# Reading a nanobody's interface with Spea_1764

The starting design is a nanobody set against a largely helical patch of the bacterial UPF0352 protein Spea_1764.

Target sequence: MAIQSKYSNAQVESIIAELLAVLEKHQSPTDLSLMALGNCVTHLLQKKVPAEAREVVAEQFAKALSRSVKS

Starting nanobody: QLQLVESGGGLVQPGGSLRLSCEASGSTSIIHDMAWYRQAPGKQRELVAWILFIGFTYYADSVKGRFTISRDNAKNTVYLQMNSLRPEDTAIYYCAAGTVSKSGPIDHWGKGTPVTVSS

Modelled complex:
């Protein structure tokens, strides 16, 4: 996702690498991986985003993902 | 230790504009989201606008298209640009922040800055 943030590319890439390594360790097929990652996003939105903003932020996340996968 | 100080409130005519500022001080490295809430006399406090550091935003329906929340990444400051103000925007506006150390979304509040929209 091409979002500007206060975090370095190296910090983000390190976290991504560890997350993907967990999926590989479990030999997780794509559908299970998407289910697991999606539930992680849901959990974070429920815990860290005000209730009023959750649906709008989920839509913004989905749009950002859509843009990122287009080529 | 984390403190939020609002400024920029005041009296303005309908159709006018104001820019509110909220400066965070203290342990500001742990802030990951900031918000503006408002409370009018006799009403419950309501979320007006919210911003996550990675750029996601939310606006209440009553202010969409008129208000813009932004953050200065170099300063721990959030702004609320309020355009096309209406009498129903009259309220005390509170800055709020969420931190990585708290399990809930918002855990710090400013003292508020009054905004009056009146002829």
């Amino acid at each position: 996702m091409a979002i500007q943030s206060k975090y370095s590319n190296a910090q983000v890439e390190s976290i991504i690498a560890e997350l993907l390594a967990v999926l590989e360790k479990h030999q997780s097929p794509t559908d299970l991986s998407l289910m697991a990652l999606g539930n992680c996003v849901t959990h974070l939105l429920q815990k860290k985003v005000p209730a009023e903003a959750r649906e709008v932020v989920a839509e913004q996340f989905a749009k950002a993902l859509s843009r990122s996968v287009k080529s | 230790q984390l403190q939020l100080v609002e400024s920029g409130g005041g009296l303005v005519q309908p159709g006018g504009s104001l820019r509110l500022s909220c400066e965070a001080s203290g342990s500001t490295s742990i802030i990951h989201d900031m918000a503006w809430y408002r409370q009018a006399p006799g009403k419950q406090r309501e979320l007006v606008a919210w911003i996550l550091f990675i750029g996601f935003t939310y606006y209440a329906d009553s202010v969409k298209g008129r208000f813009t929340i932004s953050r200065d990444n170099a300063k721990n400051t959030v702004y609320l640009q309020m355009n096309s103000l209406r009498p129903e925007d009259t309220a005390i506006y509170y800055c709020a922040a969420g931190t990585v150390s708290k399990s809930g979304p918002i855990d710090h509040w400013g003292k508020g800055t009054p905004v009056t929209v009146s002829s």

Residues are numbered sequentially along each chain, not by an antibody scheme. All structures and outcomes here come from computation, not measurement.

The binder's CDR2 supplies three aromatic contacts: Trp50 lies against target Val49, Pro50 and Val57, Phe56 against Val57, Gln60 and Phe61, and Tyr58 against Glu52, Ala53 and Val56. Binder Leu47 meets target Pro50 and Glu52, Ile54 meets Ile3, and Pro105 covers Lys48, Val49 and Pro50. Backbone hydrogen bonds join binder Ser29 and Ile31 to target Lys6, Thr57 to Gln60, and Lys102 to Lys48.

## Step 1

Q: What does G104E + P105Q do in CDR3?

A: The variant is inferior to the start by the score. Gly104 only grazes target Lys47, while Pro105 rests on Lys48, Val49 and Pro50. With two flexible polar replacements, no reliable pose emerges, and either could be responsible.

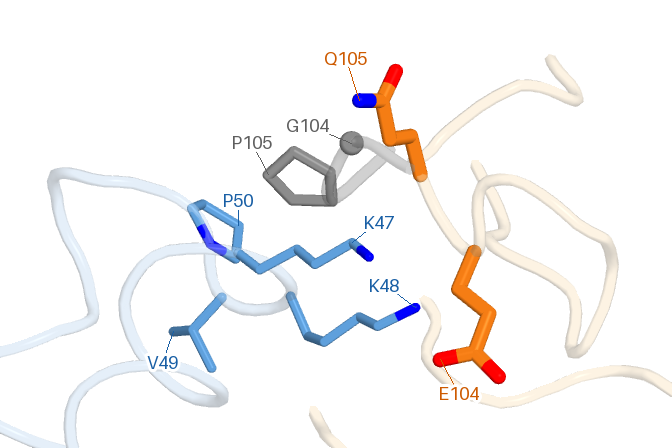
G104E + P105Q beside target Lys47, Lys48, Val49 and Pro50, with old side chains gray, new ones orange and target residues blue. Each close-up shows one of several predicted models, with close polar atoms joined by dashes; the discussion ignores those that don't recur across predictions.

## Step 2

Q: How does H32D + K102G, spanning CDR1 and CDR3, fare?

A: It is far superior by the score and becomes the running best. Position 32 still skims target Lys48, and position 102 keeps its backbone hydrogen bond there. Binder Thr99 and Val100 gain backbone bonds to that lysine, although framework Arg71 now approaches the like-charged target Lys6. Less positive charge near Lys48 may let CDR3 settle, but neither edit can be credited alone.

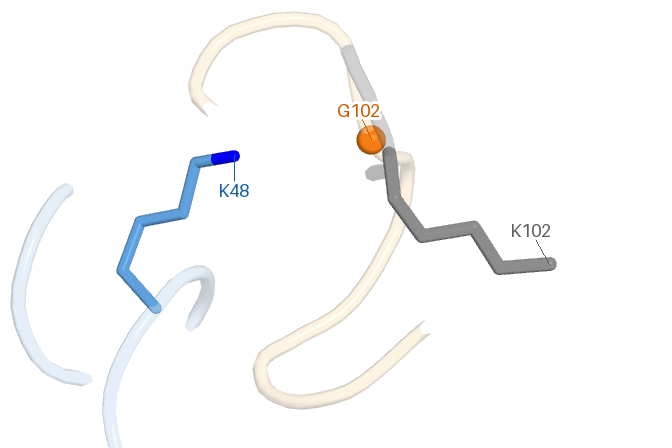
K102G beside target Lys48.

## Step 3

Q: What if CDR3 takes two charges, S103R + P105D?

A: By the score, this is far inferior to the running best. Ser103 brushes target Lys47 and Pro105 covers Lys48 through Pro50, whereas the variant cannot be placed confidently. Aspartate may suit that largely nonpolar surface poorly, though the arginine could also contribute.

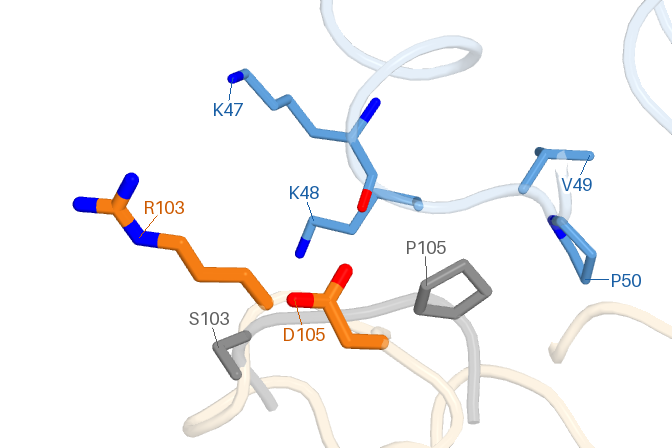
S103R + P105D with target Lys47, Lys48, Val49 and Pro50.

## Step 4

Q: How does the hydrophobic swap F56I in CDR2 compare?

A: It proves far inferior by the score. Phe56 lies against target Val57 and Phe61, and isoleucine yields no dependable pose. This helical surface seems to need the reach and flat face of a ring.

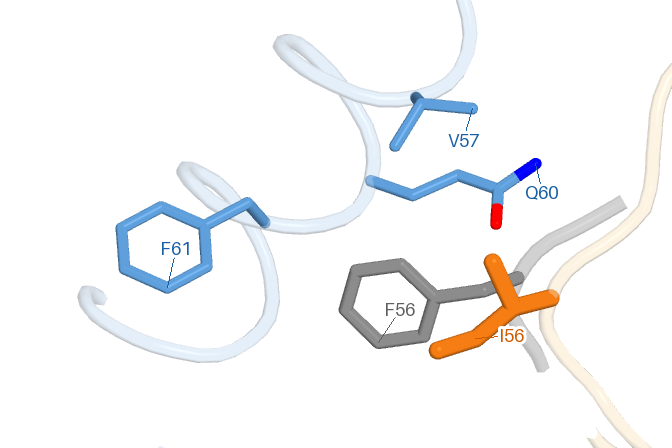
F56I with target Val57, Gln60 and Phe61.

## Step 5

Q: What follows from T57A + Y58H in CDR2?

A: The pair is far inferior by the score. Thr57 makes a backbone bond to target Gln60, and Tyr58 covers Glu52, Ala53 and Val56; the variant's placement is uncertain. Alanine can still bond through its backbone, so the smaller, more polar histidine is a plausible but unproven cause.

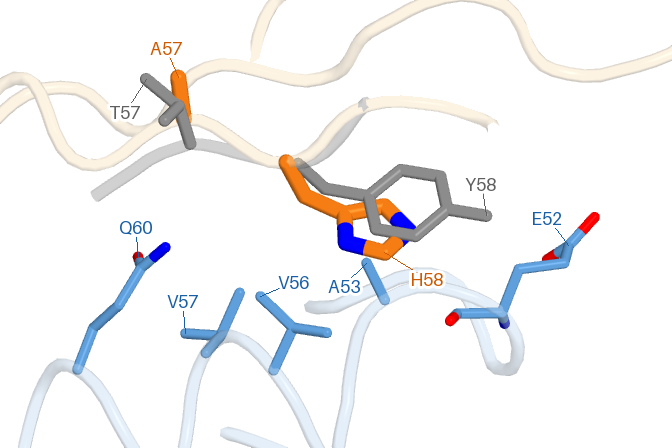
T57A + Y58H laid onto the earlier design's pose, with target Glu52, Ala53, Val56, Val57 and Gln60.

## Step 6

Q: Suppose D32E lengthens the CDR1 acid by one carbon?

A: The result is inferior by the score. Where aspartate hardly reaches target Lys48, glutamate forms a salt bridge, and binder Arg71 is no longer close to target Lys6. However, binder Val100 loses its backbone bond to Lys48, which may outweigh both apparent gains.

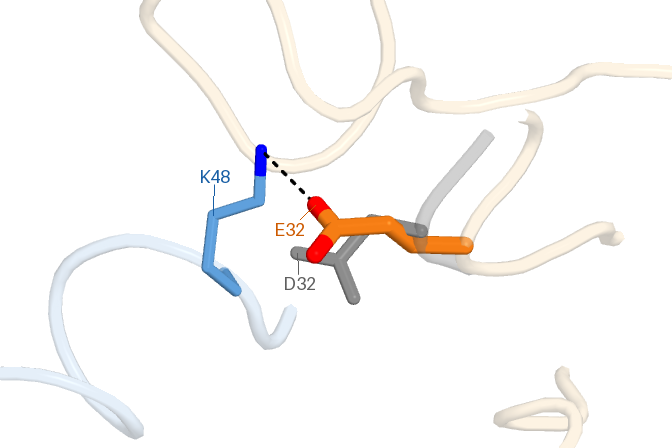
D32E beside target Lys48.

## Step 7

Q: What does P105I do on its own in CDR3?

A: It leaves the design far inferior by the score. Proline's fit against target Lys48, Val49 and Pro50 gives way to an uncertain pose. Isoleucine is also nonpolar, so proline's compact ring or its restraint on the loop probably matters.

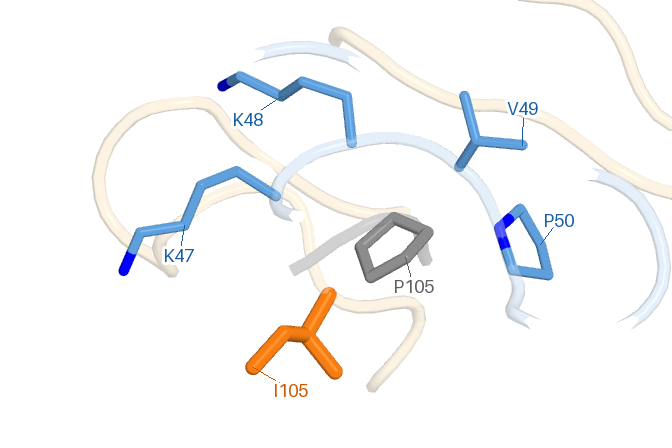
P105I with target Lys47, Lys48, Val49 and Pro50.

## Step 8

Q: What happens when G55Y + G102Y replaces glycines in CDR2 and CDR3?

A: The score rates it inferior. Tyr55 skims target Gln60, as glycine does, and also Ala2. Tyr102 trades the backbone bond to target Lys48 for packing against Leu44. Binder Val100 also loses its Lys48 bond, and Pro105 comes off target Val49 and Pro50, suggesting that added bulk displaces CDR3.

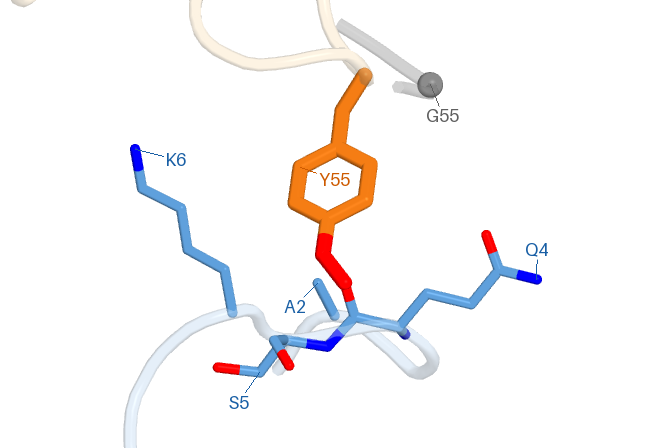
G55Y with target Ala2, Gln4, Ser5 and Lys6.

## Step 9

Q: Where does D33S + G55N, in CDR1 and CDR2, land?

A: Superior by the score, it becomes the running best. Ser33, like the aspartate, only grazes target Lys48. Gly55 brushes target Gln60, while Asn55 has no consistent partner. These contacts do not explain the gain.

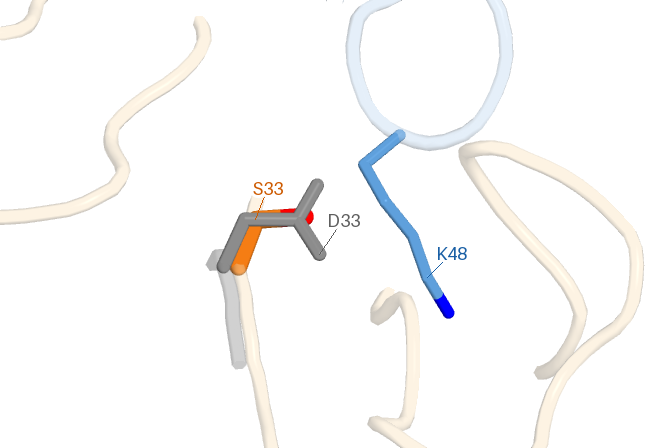
D33S beside target Lys48.

## Step 10

Q: What comes of W50Y + Y58L in CDR2?

A: This variant is far inferior by the score. Trp50 spans target Val49, Pro50 and Val57, and Tyr58 covers Glu52, Ala53 and Val56. The smaller replacements give no trustworthy pose, perhaps because one or both leave that surface underfilled.

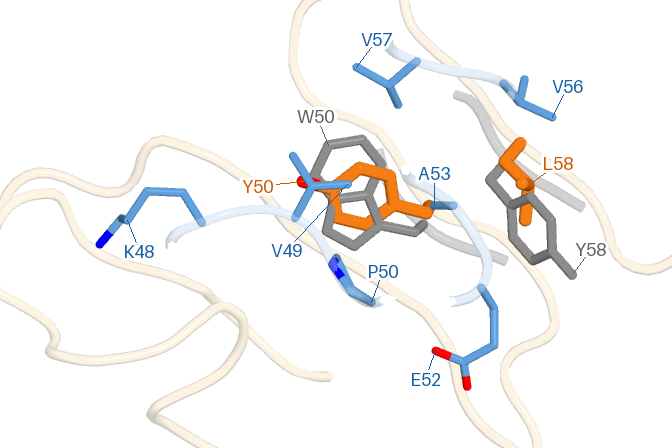
W50Y + Y58L with target Lys48, Val49, Pro50, Glu52, Ala53, Val56 and Val57.

## Step 11

Q: How does N55S in CDR2 compare?

A: Serine is inferior by the score. It lightly touches target Ile3, Gln4 and Gln60, where asparagine has no lasting contact. The preference may lie in loop shape, since the contacts offer no clear reason.

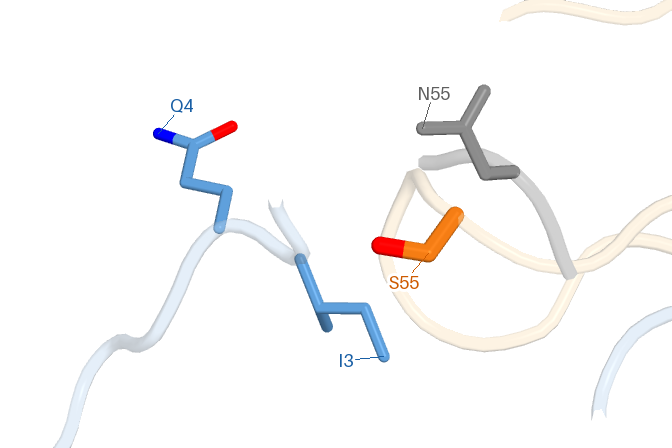
N55S with target Ile3 and Gln4.

## Step 12

Q: What does a large ring in CDR3, V100W, bring?

A: The design comes out inferior by the score. Both residues make the backbone bond to target Lys48, and tryptophan adds no packing. Its bulk seems to go unused, though that alone does not explain the decline.

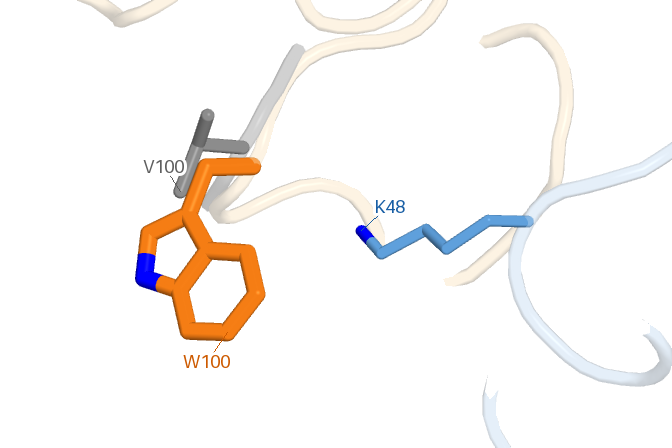
V100W beside target Lys48.

## Step 13

Q: What about Y58L + G104I, across CDR2 and CDR3?

A: By the score, the combination is far inferior. Tyr58 rests on target Glu52, Ala53 and Val56, and Gly104 skims Lys47 and Lys48; the variant has no reliable placement. Losing the ring, crowding CDR3, or both could be responsible.

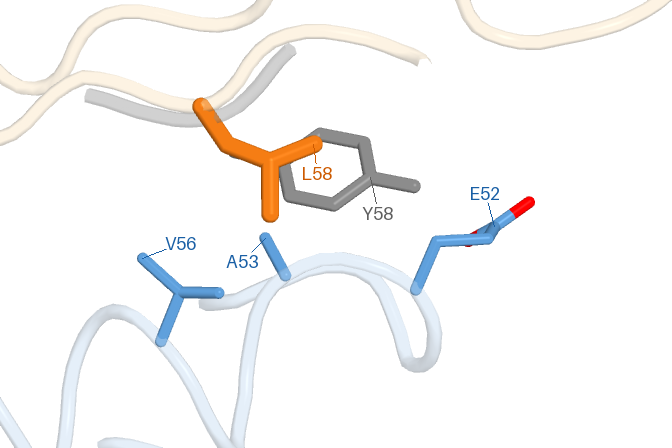
Y58L with target Glu52, Ala53 and Val56.

## Step 14

Q: How does F56I + G102K fare in the current background?

A: It is far inferior by the score. Phe56 here meets target Val57, Gln60 and Phe61, but Ile56 keeps only Val57. Lys102 retains the backbone bond to target Lys48, while binder Val100 loses its own and Pro105 leaves target Lys47. Binder Asp32 gains a salt bridge to Lys48, and Asn55 packs against target Ile3, evidently without compensating. Step 4 suggests that F56I could account for much of the loss.

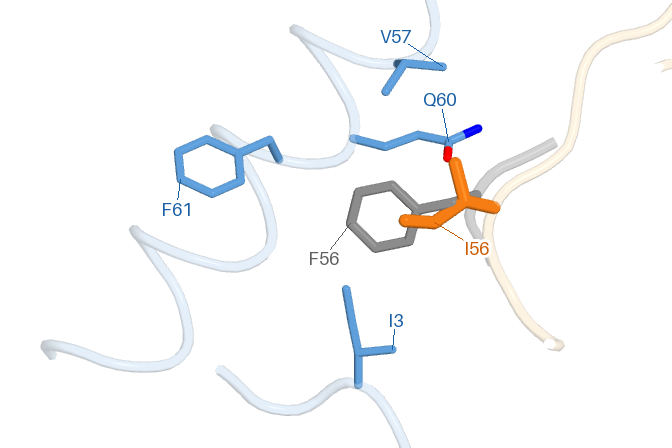
F56I with target Ile3, Val57, Gln60 and Phe61.

## Step 15

Q: What if Y58W enlarges this CDR2 aromatic?

A: Tryptophan is inferior by the score. It keeps tyrosine's packing on target Glu52, Ala53 and Val56 and adds a hydrogen bond to the Glu52 backbone. The contacts leave the decline unexplained; the larger ring may fit less comfortably.

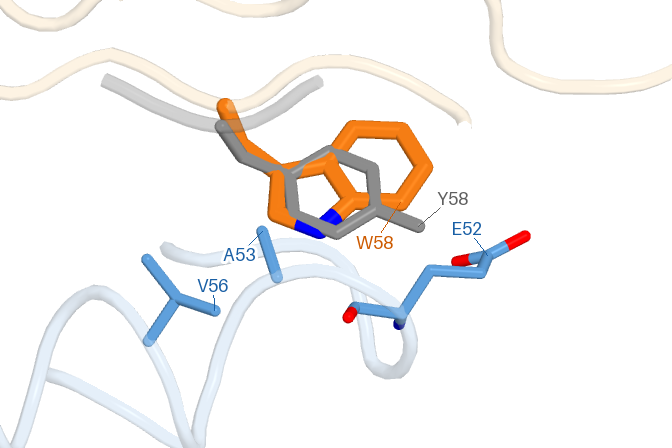
Y58W with target Glu52, Ala53 and Val56.

## Step 16

Q: What does F53S do in CDR2?

A: The edit is superior by the score and joins the running best. Neither residue holds a consistent target contact, so any benefit is presumably indirect, perhaps from a small polar side chain easing the loop's conformation.

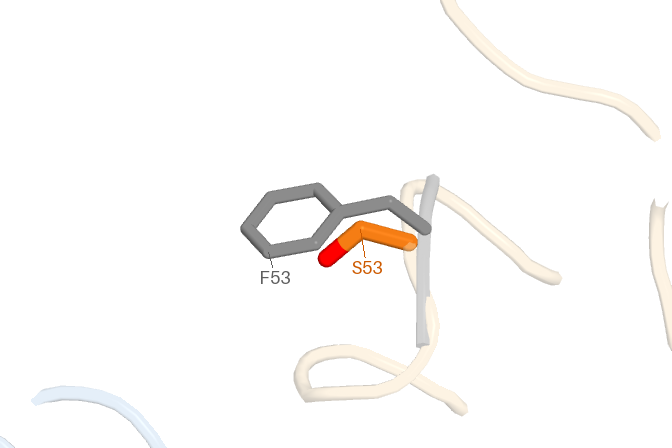
F53S, with no target residue near enough to draw.

## What this target wants

The overall best is the step 16 design, carrying H32D + D33S + F53S + G55N + K102G. It is far superior to the start by the score, and its predicted interface is moderately confident.

Final nanobody: QLQLVESGGGLVQPGGSLRLSCEASGSTSIIDSMAWYRQAPGKQRELVAWILSINFTYYADSVKGRFTISRDNAKNTVYLQMNSLRPEDTAIYYCAAGTVSGSGPIDHWGKGTPVTVSS

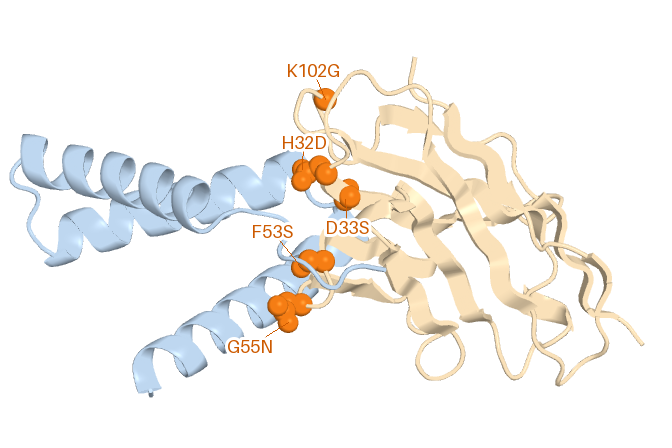
The whole final complex, with the target pale blue, the binder pale orange and side chains that differ from the start as orange spheres.

The predictions favor an aromatic CDR2 face: Trp50 on target Val49, Pro50 and Val57, Phe56 on Gln60 and Phe61, and Tyr58 on Glu52, Ala53 and Val56. Single edits support phenylalanine at 56 and tyrosine at 58, while the case for Trp50 rests on its contacts and a paired edit. Binder Leu47 adds packing, and Thr57 a backbone bond to target Gln60.

In CDR3, they favor Pro105 against target Lys47 through Pro50, with backbone bonds from binder Thr99, Val100 and Gly102 converging on target Lys48. Around the binder's rim, modest polar side chains do best: Asp32, Ser53 and Asn55, along with Ser33, whose contribution is never isolated.

The predictions disfavor shrinking the contacting aromatics, enlarging Tyr58, replacing Pro105 and adding bulk to CDR3. An extra salt bridge or hydrogen bond does not ensure better predicted binding, particularly when a backbone bond to target Lys48 is lost in exchange.